# Mutational analysis of a nanobody designed against FliS

The target is the flagellar secretion chaperone FliS from Gammaproteobacteria.

Target sequence: MNSQLAVDSYAQVHRSSAVESASPHKLICMLFDGALERIAQAKGAMEYGNIEMKGGKINSAITIVGGLRESLDPDQGGDIAENLDALYIYIQNILMKAHLENNPEKLDEAAHLLNELRSAWAQIGE

Starting nanobody, numbered sequentially along the chain: QVQLQESGGGLVQPGGSLRLSCAASGDTSFILLVGWYRQSPGKQRELVATIGYLGRTKHVYSVKGRFTISRENAKNAWYLQMNSLKPEDTGVYYCHADDLFEDPSWGQGTQVTVSS

Backbone model:
């Protein structure tokens, strides 16, 4: 990514943060944060034995990761976009398994992977 | 919180067409995914089609080529064009919206009946 373009996009987000639509970079950050929040809520619901809430939050997290997948541009990304899509699919699959198996370690794995991706994405926008 | 209202259901003969509408009110700025679901009597609600916030669509195989999900951003509305309808398409059709920040929203449903 062109470093001047990334800087211009980041500055534009700061200037428009109150009312306008999020920049593409900020929207992706919000998707990561939203997915991570849903996973944390699902883990809490799992601890309380609230199966309905657990399933709902996991489904929401899967949908948000789907939004990350929709944002991928195969024309510009090539192999990198394909590898990211496969990783997002993996995350969606372990989220589904976490629900079916009532397995908090799979929620932790999904959160860990998303945090690593989120951190890398945030550094690009600076 | 987003509120959804379906319309456009009705009685139609096999082979006919219907266009379902889902109108949204409230803050729609962060809707990530809208889906149409259907529920036949005595069965579980099942997904029919989805459209993402950037326009990516998916349709289940049983309706592929016959149904088309679409959206009109200016009206905060989503549509399901249903062509070549079959008796097995009969059911209550629900609009569902997934949001980045809020819990998902469901509409109340609109009845579709395909019979001679």
């Amino acid at each position: 990514m062109n470093s001047q373009l990334a800087v211009d996009s980041y500055a534009q987000v700061h200037r428009s943060s109150a009312v306008e639509s999020a920049s593409p970079h900020k929207l992706i950050c919000m998707l990561f944060d939203g997915a991570l929040e849903r996973i944390a809520q699902a883990k809490g619901a799992m601890e309380y034995g609230n199966i309905e809430m657990k399933g709902g939050k996991i489904n929401s997290a899967i949908t948000i990761v789907g939004g990350l997948r929709e944002s991928l541009d195969p024309d510009q990304g090539g192999d990198i976009a394909e590898n990211l899509d496969a990783l997002y699919i993996y995350i969606q699959n372990i989220l589904m398994k976490a629900h079916l198996e009532n397995n908090p370690e799979k929620l932790d794995e999904a959160a860990h992977l998303l945090n690593e991706l989120r951190s890398a994405w945030a550094q690009i926008g600076e | 919180q987003v509120q959804l209202q379906e319309s456009g259901g009705g009685l139609v003969q096999p082979g006919g067409s219907l266009r379902l509408s889902c109108a949204a009110s409230g803050d729609t700025s962060f809707i990530l995914l809208v889906g149409w679901y259907r529920q036949s009597p005595g069965k579980q609600r099942e997904l029919v089609a989805t459209i993402g916030y950037l326009g990516r669509t998916k349709h289940v195989y049983s309706v592929k080529g016959r149904f088309t999900i679409s959206r009109e951003n200016a009206k905060n509305a989503w549509y399901l064009q249903m062509n070549s309808l079959k008796p097995e398409d009969t059911g209550v059709y629900y609009c569902h919206a997934d949001d980045l920040f809020e819990d998902p929203s469901w509409g109340q449903g609109t009845q579709v009946t395909v019979s001679s």

All structures and effects on binding described here come from computation, and none has been measured in an experiment.

## 1. Positions 32 and 53

The first design mutates the nanobody's leucine 32 to phenylalanine and tyrosine 53 to methionine. Leu32, in CDR1, rests against the target's Leu31 and Ile64. Tyr53, in CDR2, lies on target Leu27, Gly67 and Glu70, with hydrogen bonds to the Gly67 backbone and, through its own backbone, to Glu70. The pair is computed to be strongly unfavorable, and the starting nanobody remains the current lead. No reliable binding pose emerges. Crowding at 32 or loss of the ring at 53 could be responsible.

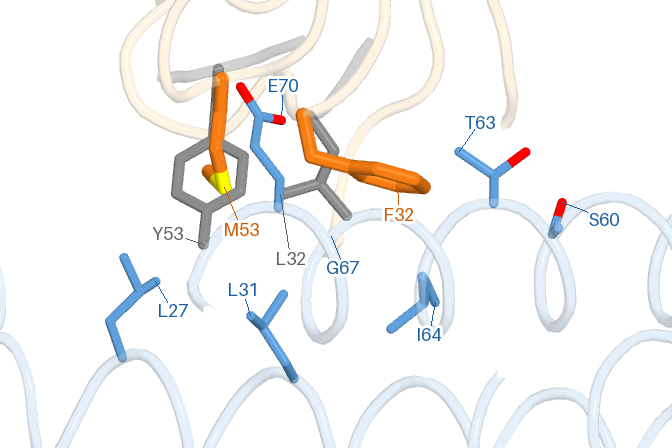
Leucine 32 to phenylalanine and tyrosine 53 to methionine, overlaid on the earlier pose, with old side chains in gray, new ones in orange and target residues, including Leu31, Ile64 and Gly67, in blue. Only one of the repeated predictions is pictured each time, with dashes for its possible hydrogen bonds; the description keeps to bonds found in a majority of the models.

## 2. Position 54

Leucine 54 is changed to tyrosine. This CDR2 leucine touches target Glu70 and Ser71, and its backbone hydrogen-bonds to Glu70. Predicted affinity decreases sharply, so the mutation is set aside. The model cannot place this nanobody with confidence, leaving no contacts to explain why the ring fares poorly in this sequence.

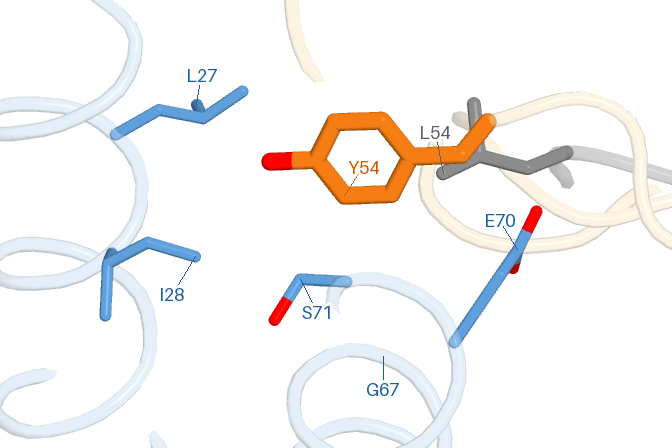
Leucine 54 to tyrosine, near target Leu27, Glu70 and Ser71.

## 3. Position 53

Mutating tyrosine 53 to glycine removes the side chain that spans target Leu27, Gly67 and Glu70. The modelled interface deteriorates severely, and Tyr53 is kept. Although the resulting pose is uncertain, this single mutation isolates the tyrosine's importance. Its flat ring probably suits the surface over target Gly67, where no side chain stands in the way.

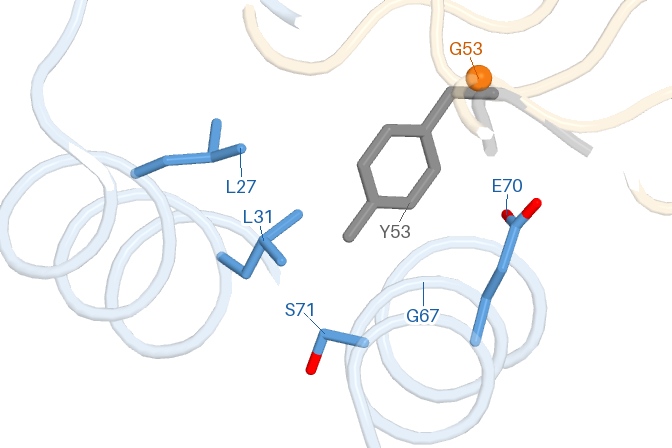
Tyrosine 53 to glycine, beside target Leu27, Gly67 and Glu70.

## 4. Positions 98 and 99

In CDR3, aspartate 98 becomes isoleucine and aspartate 99 becomes glutamate. Asp98 sits against target Thr63, while the backbone of Asp99 hydrogen-bonds to target Arg38. The combination is predicted to be very harmful and is dropped. No dependable pose is found. Aspartates often stabilize turns, so either replacement may disturb the loop's shape.

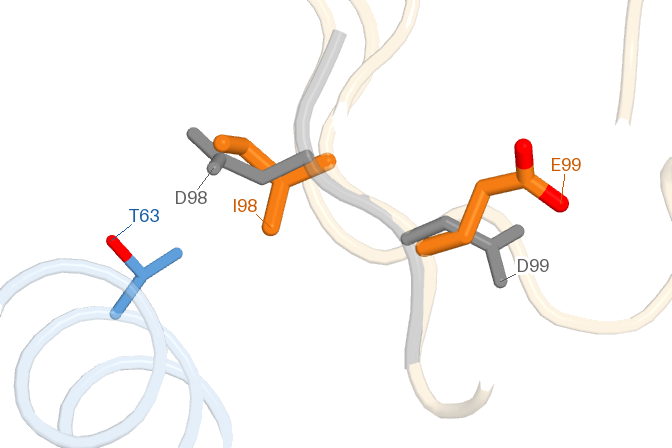
Aspartate 98 to isoleucine and aspartate 99 to glutamate, with target Thr63.

## 5. Positions 53 and 56

This design changes tyrosine 53 to serine and arginine 56 to histidine. Tyr53 covers the target surface around Gly67. Arg56 contacts target Glu70 through packing and a backbone hydrogen bond, but also lies near the like-charged target Arg69. A large decrease in predicted affinity leaves the current lead in place. The binding mode is unresolved. Given the glycine result, losing the Tyr53 ring may be explanation enough, whatever relief from repulsion histidine offers.

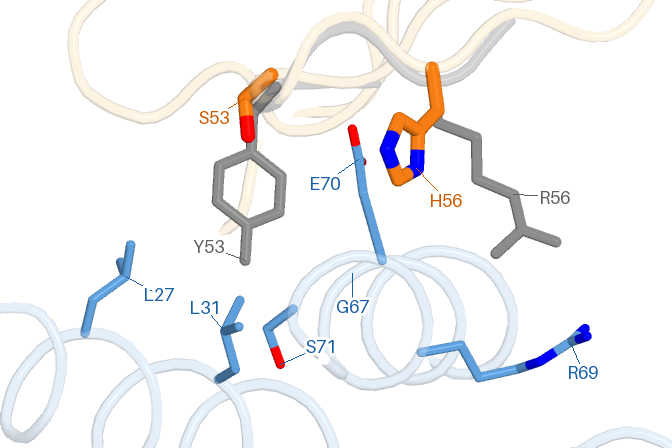
Tyrosine 53 to serine and arginine 56 to histidine, overlaid on the earlier pose near target Gly67, Arg69 and Glu70.

## 6. Position 101

Phenylalanine 101, a CDR3 residue resting on target Met30, is mutated to leucine. The modelled interface improves, and this design becomes the current lead. Leu101 meets the same methionine, so the contacts do not account for the gain. They do suggest that this nonpolar spot can be served without an aromatic ring.

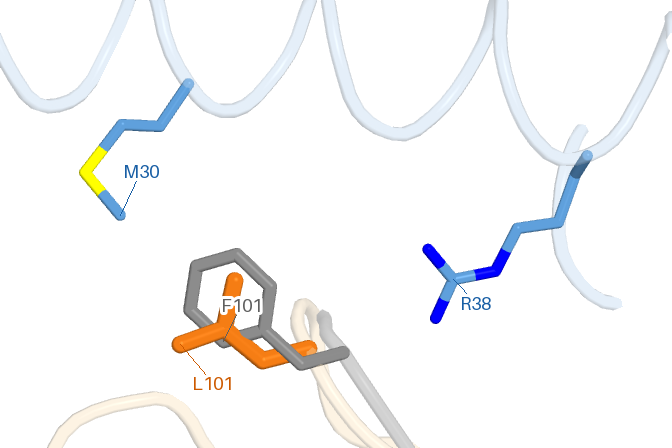
Phenylalanine 101 to leucine, with target Met30 and Arg38.

## 7. Positions 101 and 103

Here leucine 101 becomes glutamate and aspartate 103 becomes glutamine. Leu101 covers target Met30, and Asp103 forms a salt bridge with target Lys57. Together the mutations are computed to be highly unfavorable, and neither is retained. The model offers no trustworthy pose. Placing a charge beside methionine and neutralizing the lysine's partner are both plausible costs.

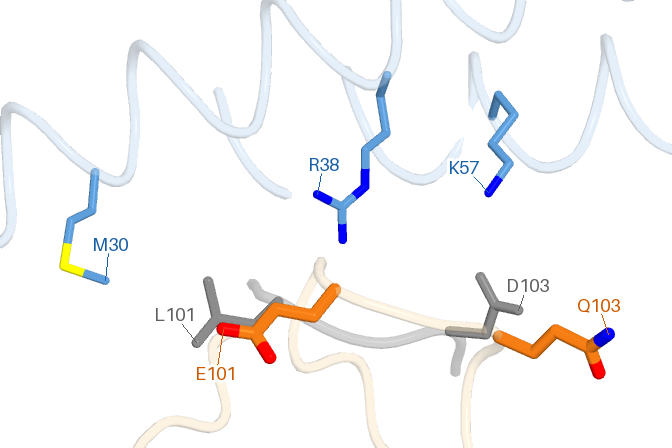
Leucine 101 to glutamate and aspartate 103 to glutamine, overlaid on the earlier pose with target Met30, Arg38 and Lys57.

## 8. Positions 102 and 104

Glutamate 102 is changed to phenylalanine and proline 104 to valine. These CDR3 residues only graze the target, at Arg38 and Ser60 respectively. Predicted affinity decreases greatly, and the current lead stands. The nanobody shifts position, and neither new side chain finds a lasting contact. The original residues may matter indirectly, with proline restraining the loop and glutamate complementing the nearby positive charge.

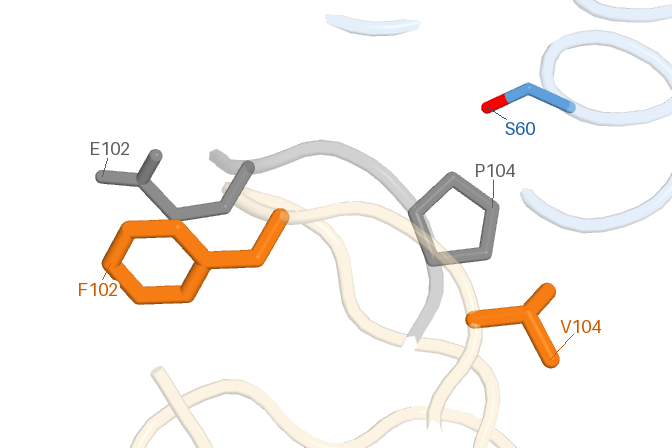
Glutamate 102 to phenylalanine and proline 104 to valine, with target Ser60.

## 9. Positions 33 and 98

Leucine 33 in CDR1 is mutated to phenylalanine, together with aspartate 98 to glutamate. Both original residues lean on target Thr63. The design is predicted to be harmful and is not carried forward. Both replacements still touch Thr63, and Phe33 also reaches target Gly66 and Gly67, but the pose moves. The extra bulk probably displaces the nanobody, so that broader local contact comes with a poorer overall fit.

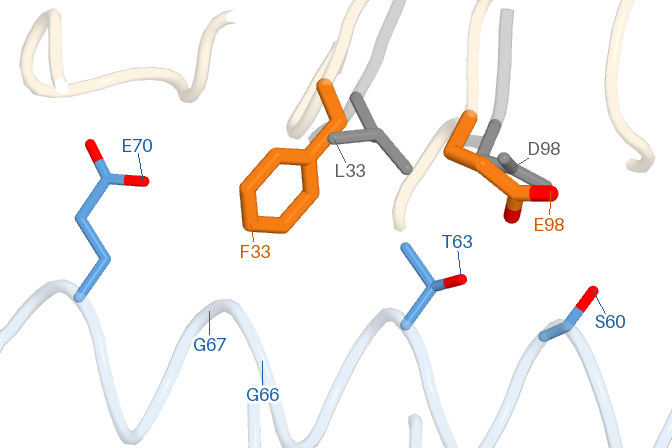
Leucine 33 to phenylalanine and aspartate 98 to glutamate, near target Thr63, Gly66 and Gly67.

## 10. Positions 30 and 100

This design mutates phenylalanine 30 to tyrosine and leucine 100 to isoleucine. Phe30, in CDR1, touches target Met30. Leu100, in CDR3, nestles among target Met30, Leu31 and Ile64, with its backbone hydrogen-bonded to target Arg38. Predicted affinity increases, and both mutations join Leu101 in the current lead.

Tyr30 stays on Met30 and adds a hydrogen bond to target Ser21, while Ile100 keeps the leucine's contacts except Ile64. Elsewhere, the nanobody's Leu32 gains contact with target Thr63, Tyr53 settles against target Leu27, and Arg56 is no longer close to target Arg69. A subtle reseating may underlie the gain, which cannot be assigned to either mutation alone.

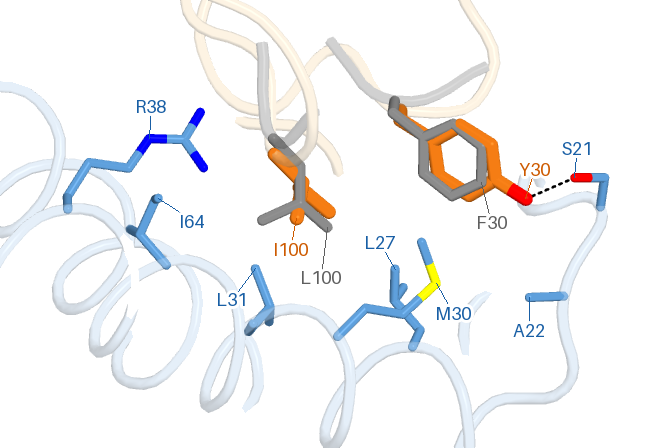
Phenylalanine 30 to tyrosine and leucine 100 to isoleucine, with target Ser21, Met30, Leu31 and Arg38.

## 11. Positions 32 and 54

Leucine 32 becomes phenylalanine and leucine 54 becomes valine. In the current lead, Leu32 contacts target Leu31, Thr63 and Ile64, while Leu54 touches target Ser17 and Glu70 and keeps its backbone bond to the latter. The modelled interface deteriorates, so both leucines stay.

Phe32 has the same partners as before, and Val54 holds Glu70 but loses Ser17. The nanobody's Tyr53 gains target Leu31 and Arg56 bonds to the backbone of target Leu72, yet Leu33 lifts off target Thr63. The ring at 32 may be displacing its neighbor, although the shorter valine could also contribute.

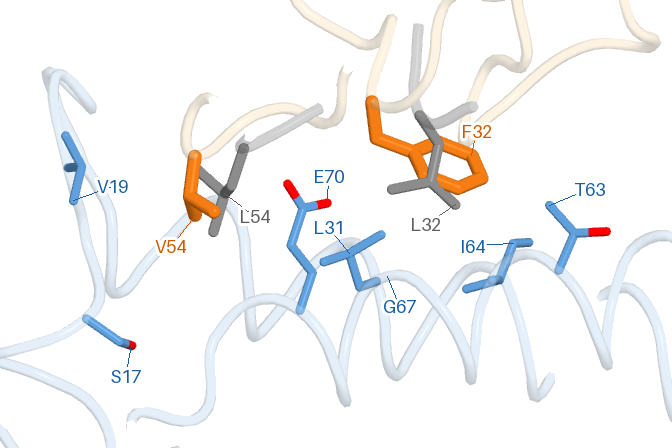
Leucine 32 to phenylalanine and leucine 54 to valine, with target Ser17, Leu31, Thr63, Ile64 and Glu70.

## 12. Positions 32 and 98

The mutations here are leucine 32 to tryptophan and aspartate 98 to glycine. Both original residues touch target Thr63, and Leu32 also meets target Leu31 and Ile64. The effect is computed to be strongly unfavorable, and the design is discarded. No convincing pose remains. The result fits a space at 32 too tight for aromatics, but glycine could equally loosen CDR3.

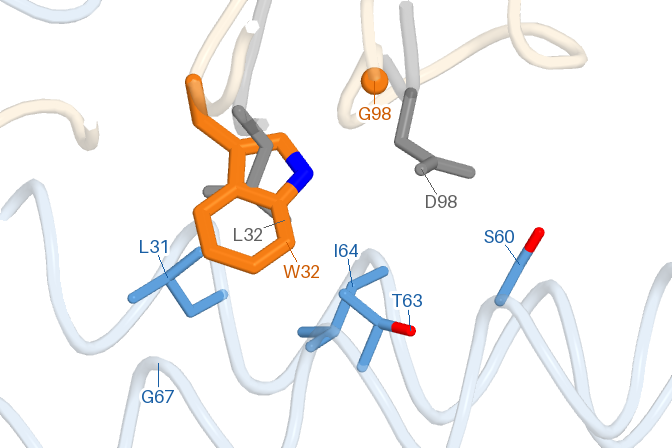
Leucine 32 to tryptophan and aspartate 98 to glycine, near target Leu31, Thr63 and Ile64.

## 13. Positions 54 and 100

Leucine 54 is mutated to glycine, and isoleucine 100 back to leucine. Leu54 lies against target Ser17 and Glu70, and Ile100 against target Met30 and Leu31. Predicted affinity decreases steeply, and the current lead is unchanged.

Gly54 retains only the backbone bond to Glu70, while Leu100 regains target Ile64. The pose shifts: Tyr53 loses target Leu27 and its backbone bond to Glu70, Glu102 loses a backbone bond to target Arg38, and Arg56 again approaches target Arg69. Since earlier leads accommodate Leu100, a more flexible CDR2 is a reasonable suspect, though the reversion may share the cost.

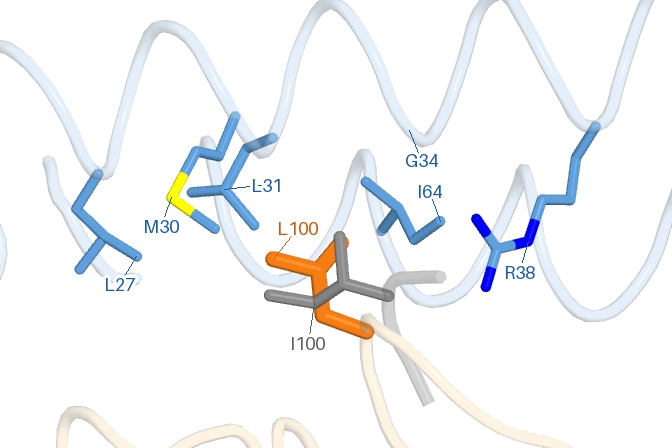
Isoleucine 100 to leucine, among target Met30, Leu31, Arg38 and Ile64.

## 14. Positions 54 and 100

This design changes leucine 54, beside target Ser17 and Glu70, to histidine, and isoleucine 100, on target Met30 and Leu31, to glutamate. It is predicted to be severely harmful and is not adopted. The nanobody's placement becomes uncertain. Burying a carboxylate against nonpolar residues is the likelier penalty, but the histidine's effect cannot be separated.

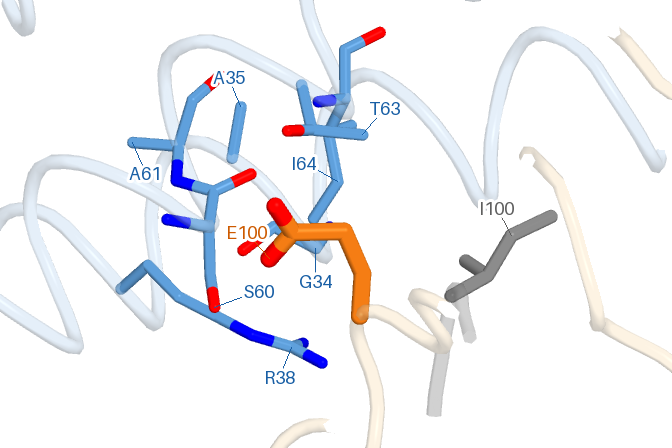
Isoleucine 100 to glutamate, overlaid on the earlier pose near target Gly34, Arg38 and Ile64.

## 15. Positions 101 and 103

Leucine 101 becomes glutamine and aspartate 103 becomes tyrosine, altering the partners of target Met30 and Lys57 respectively. The modelled interface deteriorates drastically, and both original residues are kept. There is no reliable pose to inspect. As in design 7, a polar residue at 101 accompanies loss of the salt bridge, so either feature, or both, may matter.

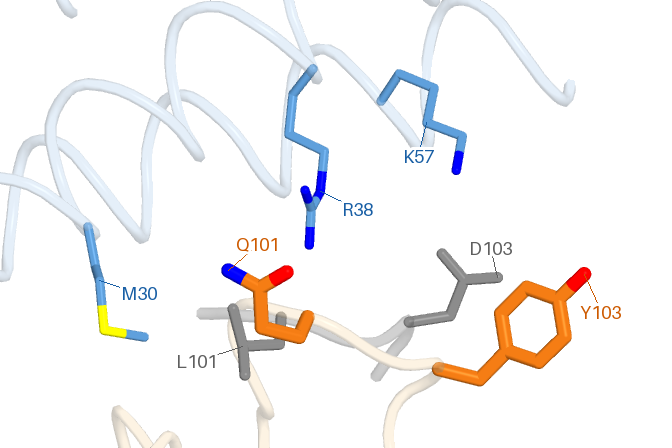
Leucine 101 to glutamine and aspartate 103 to tyrosine, with target Met30, Arg38 and Lys57.

## 16. Position 54

Leucine 54, which contacts target Ser17 and Glu70, is mutated to lysine. The change is predicted to be harmless but brings no clear advantage, so the current lead keeps leucine. Lys54 preserves the packing and backbone bond at Glu70, loses Ser17 and forms no salt bridge. The site is probably exposed enough to accept a charge without profiting from it.

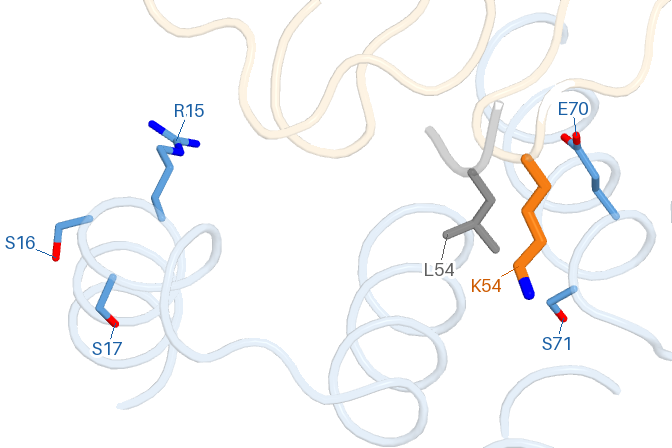
Lysine in place of leucine 54, near target Ser17, Glu70 and Ser71.

## 17. Position 102

Glutamate 102, whose backbone hydrogen-bonds to target Arg38 in the current lead, is shortened to aspartate. Predicted affinity is essentially unchanged, and Glu102 is retained. Asp102 makes the same bond, as might be expected when the contact uses the backbone and the charge is conserved.

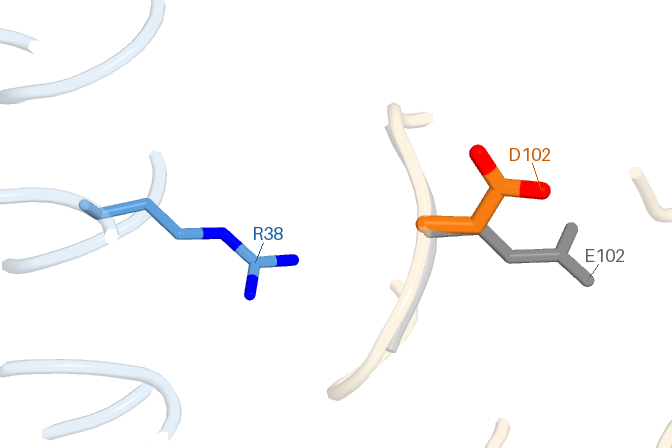
Glutamate 102 to aspartate, beside target Arg38.

## 18. Positions 54 and 101

Leucine 54 is mutated to tyrosine and leucine 101 to tryptophan. Leu54 touches target Ser17 and Glu70, and Leu101 rests on target Met30. The combination is computed to be favorable and becomes the current lead.

Tyr54 keeps the backbone bond to Glu70 and lies against Glu70 and Ser71. Trp101 extends from Met30 across target Asp33 and Gly34, and its backbone hydrogen-bonds to target Arg38. The broad indole plausibly exploits the open surface over Gly34. Tyr54 alone is predicted to be very harmful in design 2, so its effect here is either altered by the surrounding sequence or outweighed by the tryptophan.

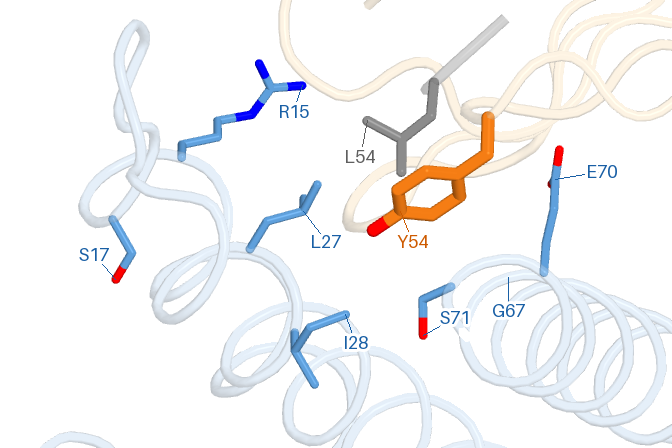
Leucine 54 to tyrosine, with target Ser17, Leu27, Glu70 and Ser71.

## What the predictions favor against FliS

Design 18 is the best overall, with a confidently modelled interface and a predicted affinity far above that of the starting nanobody. It differs from the start by Tyr30, Tyr54, Ile100 and Trp101.

Final sequence: QVQLQESGGGLVQPGGSLRLSCAASGDTSYILLVGWYRQSPGKQRELVATIGYYGRTKHVYSVKGRFTISRENAKNAWYLQMNSLKPEDTGVYYCHADDIWEDPSWGQGTQVTVSS

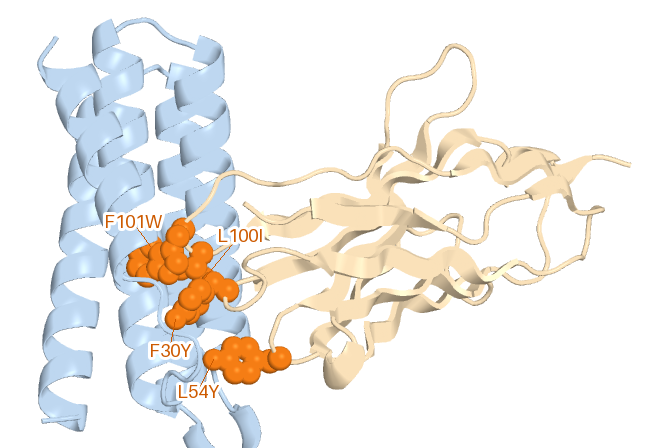
The final complex, with the target in pale blue, the nanobody in pale orange and side chains that differ from the start as orange spheres.

The predictions favor nonpolar coverage of the target's Leu27, Met30, Leu31, Thr63 and Ile64. On the nanobody, this means leucines at 32 and 33, isoleucine at 100, tyrosines at 30 and 53, and a hydrophobic residue at 101, where tryptophan reaches furthest. The Tyr30 bond to target Ser21 is absent from the final model, so it appears dispensable.

Polar anchors flank this patch. The nanobody backbone from 53 to 56 hydrogen-bonds to target Glu70, the backbone from 99 to 102 does the same with target Arg38, and Asp103 pairs with target Lys57. Position 102 accepts either acidic residue, while 54 accommodates leucine, lysine or tyrosine, depending on context.

The clearest thing to avoid is removing the Tyr53 ring. The predictions also disfavor aromatics at 32 or 33, glycine at 54, polar side chains at 100 or 101, and replacement of Asp98, Asp99, Asp103 or Pro104, although these cautions rest on paired mutations and are less certain individually.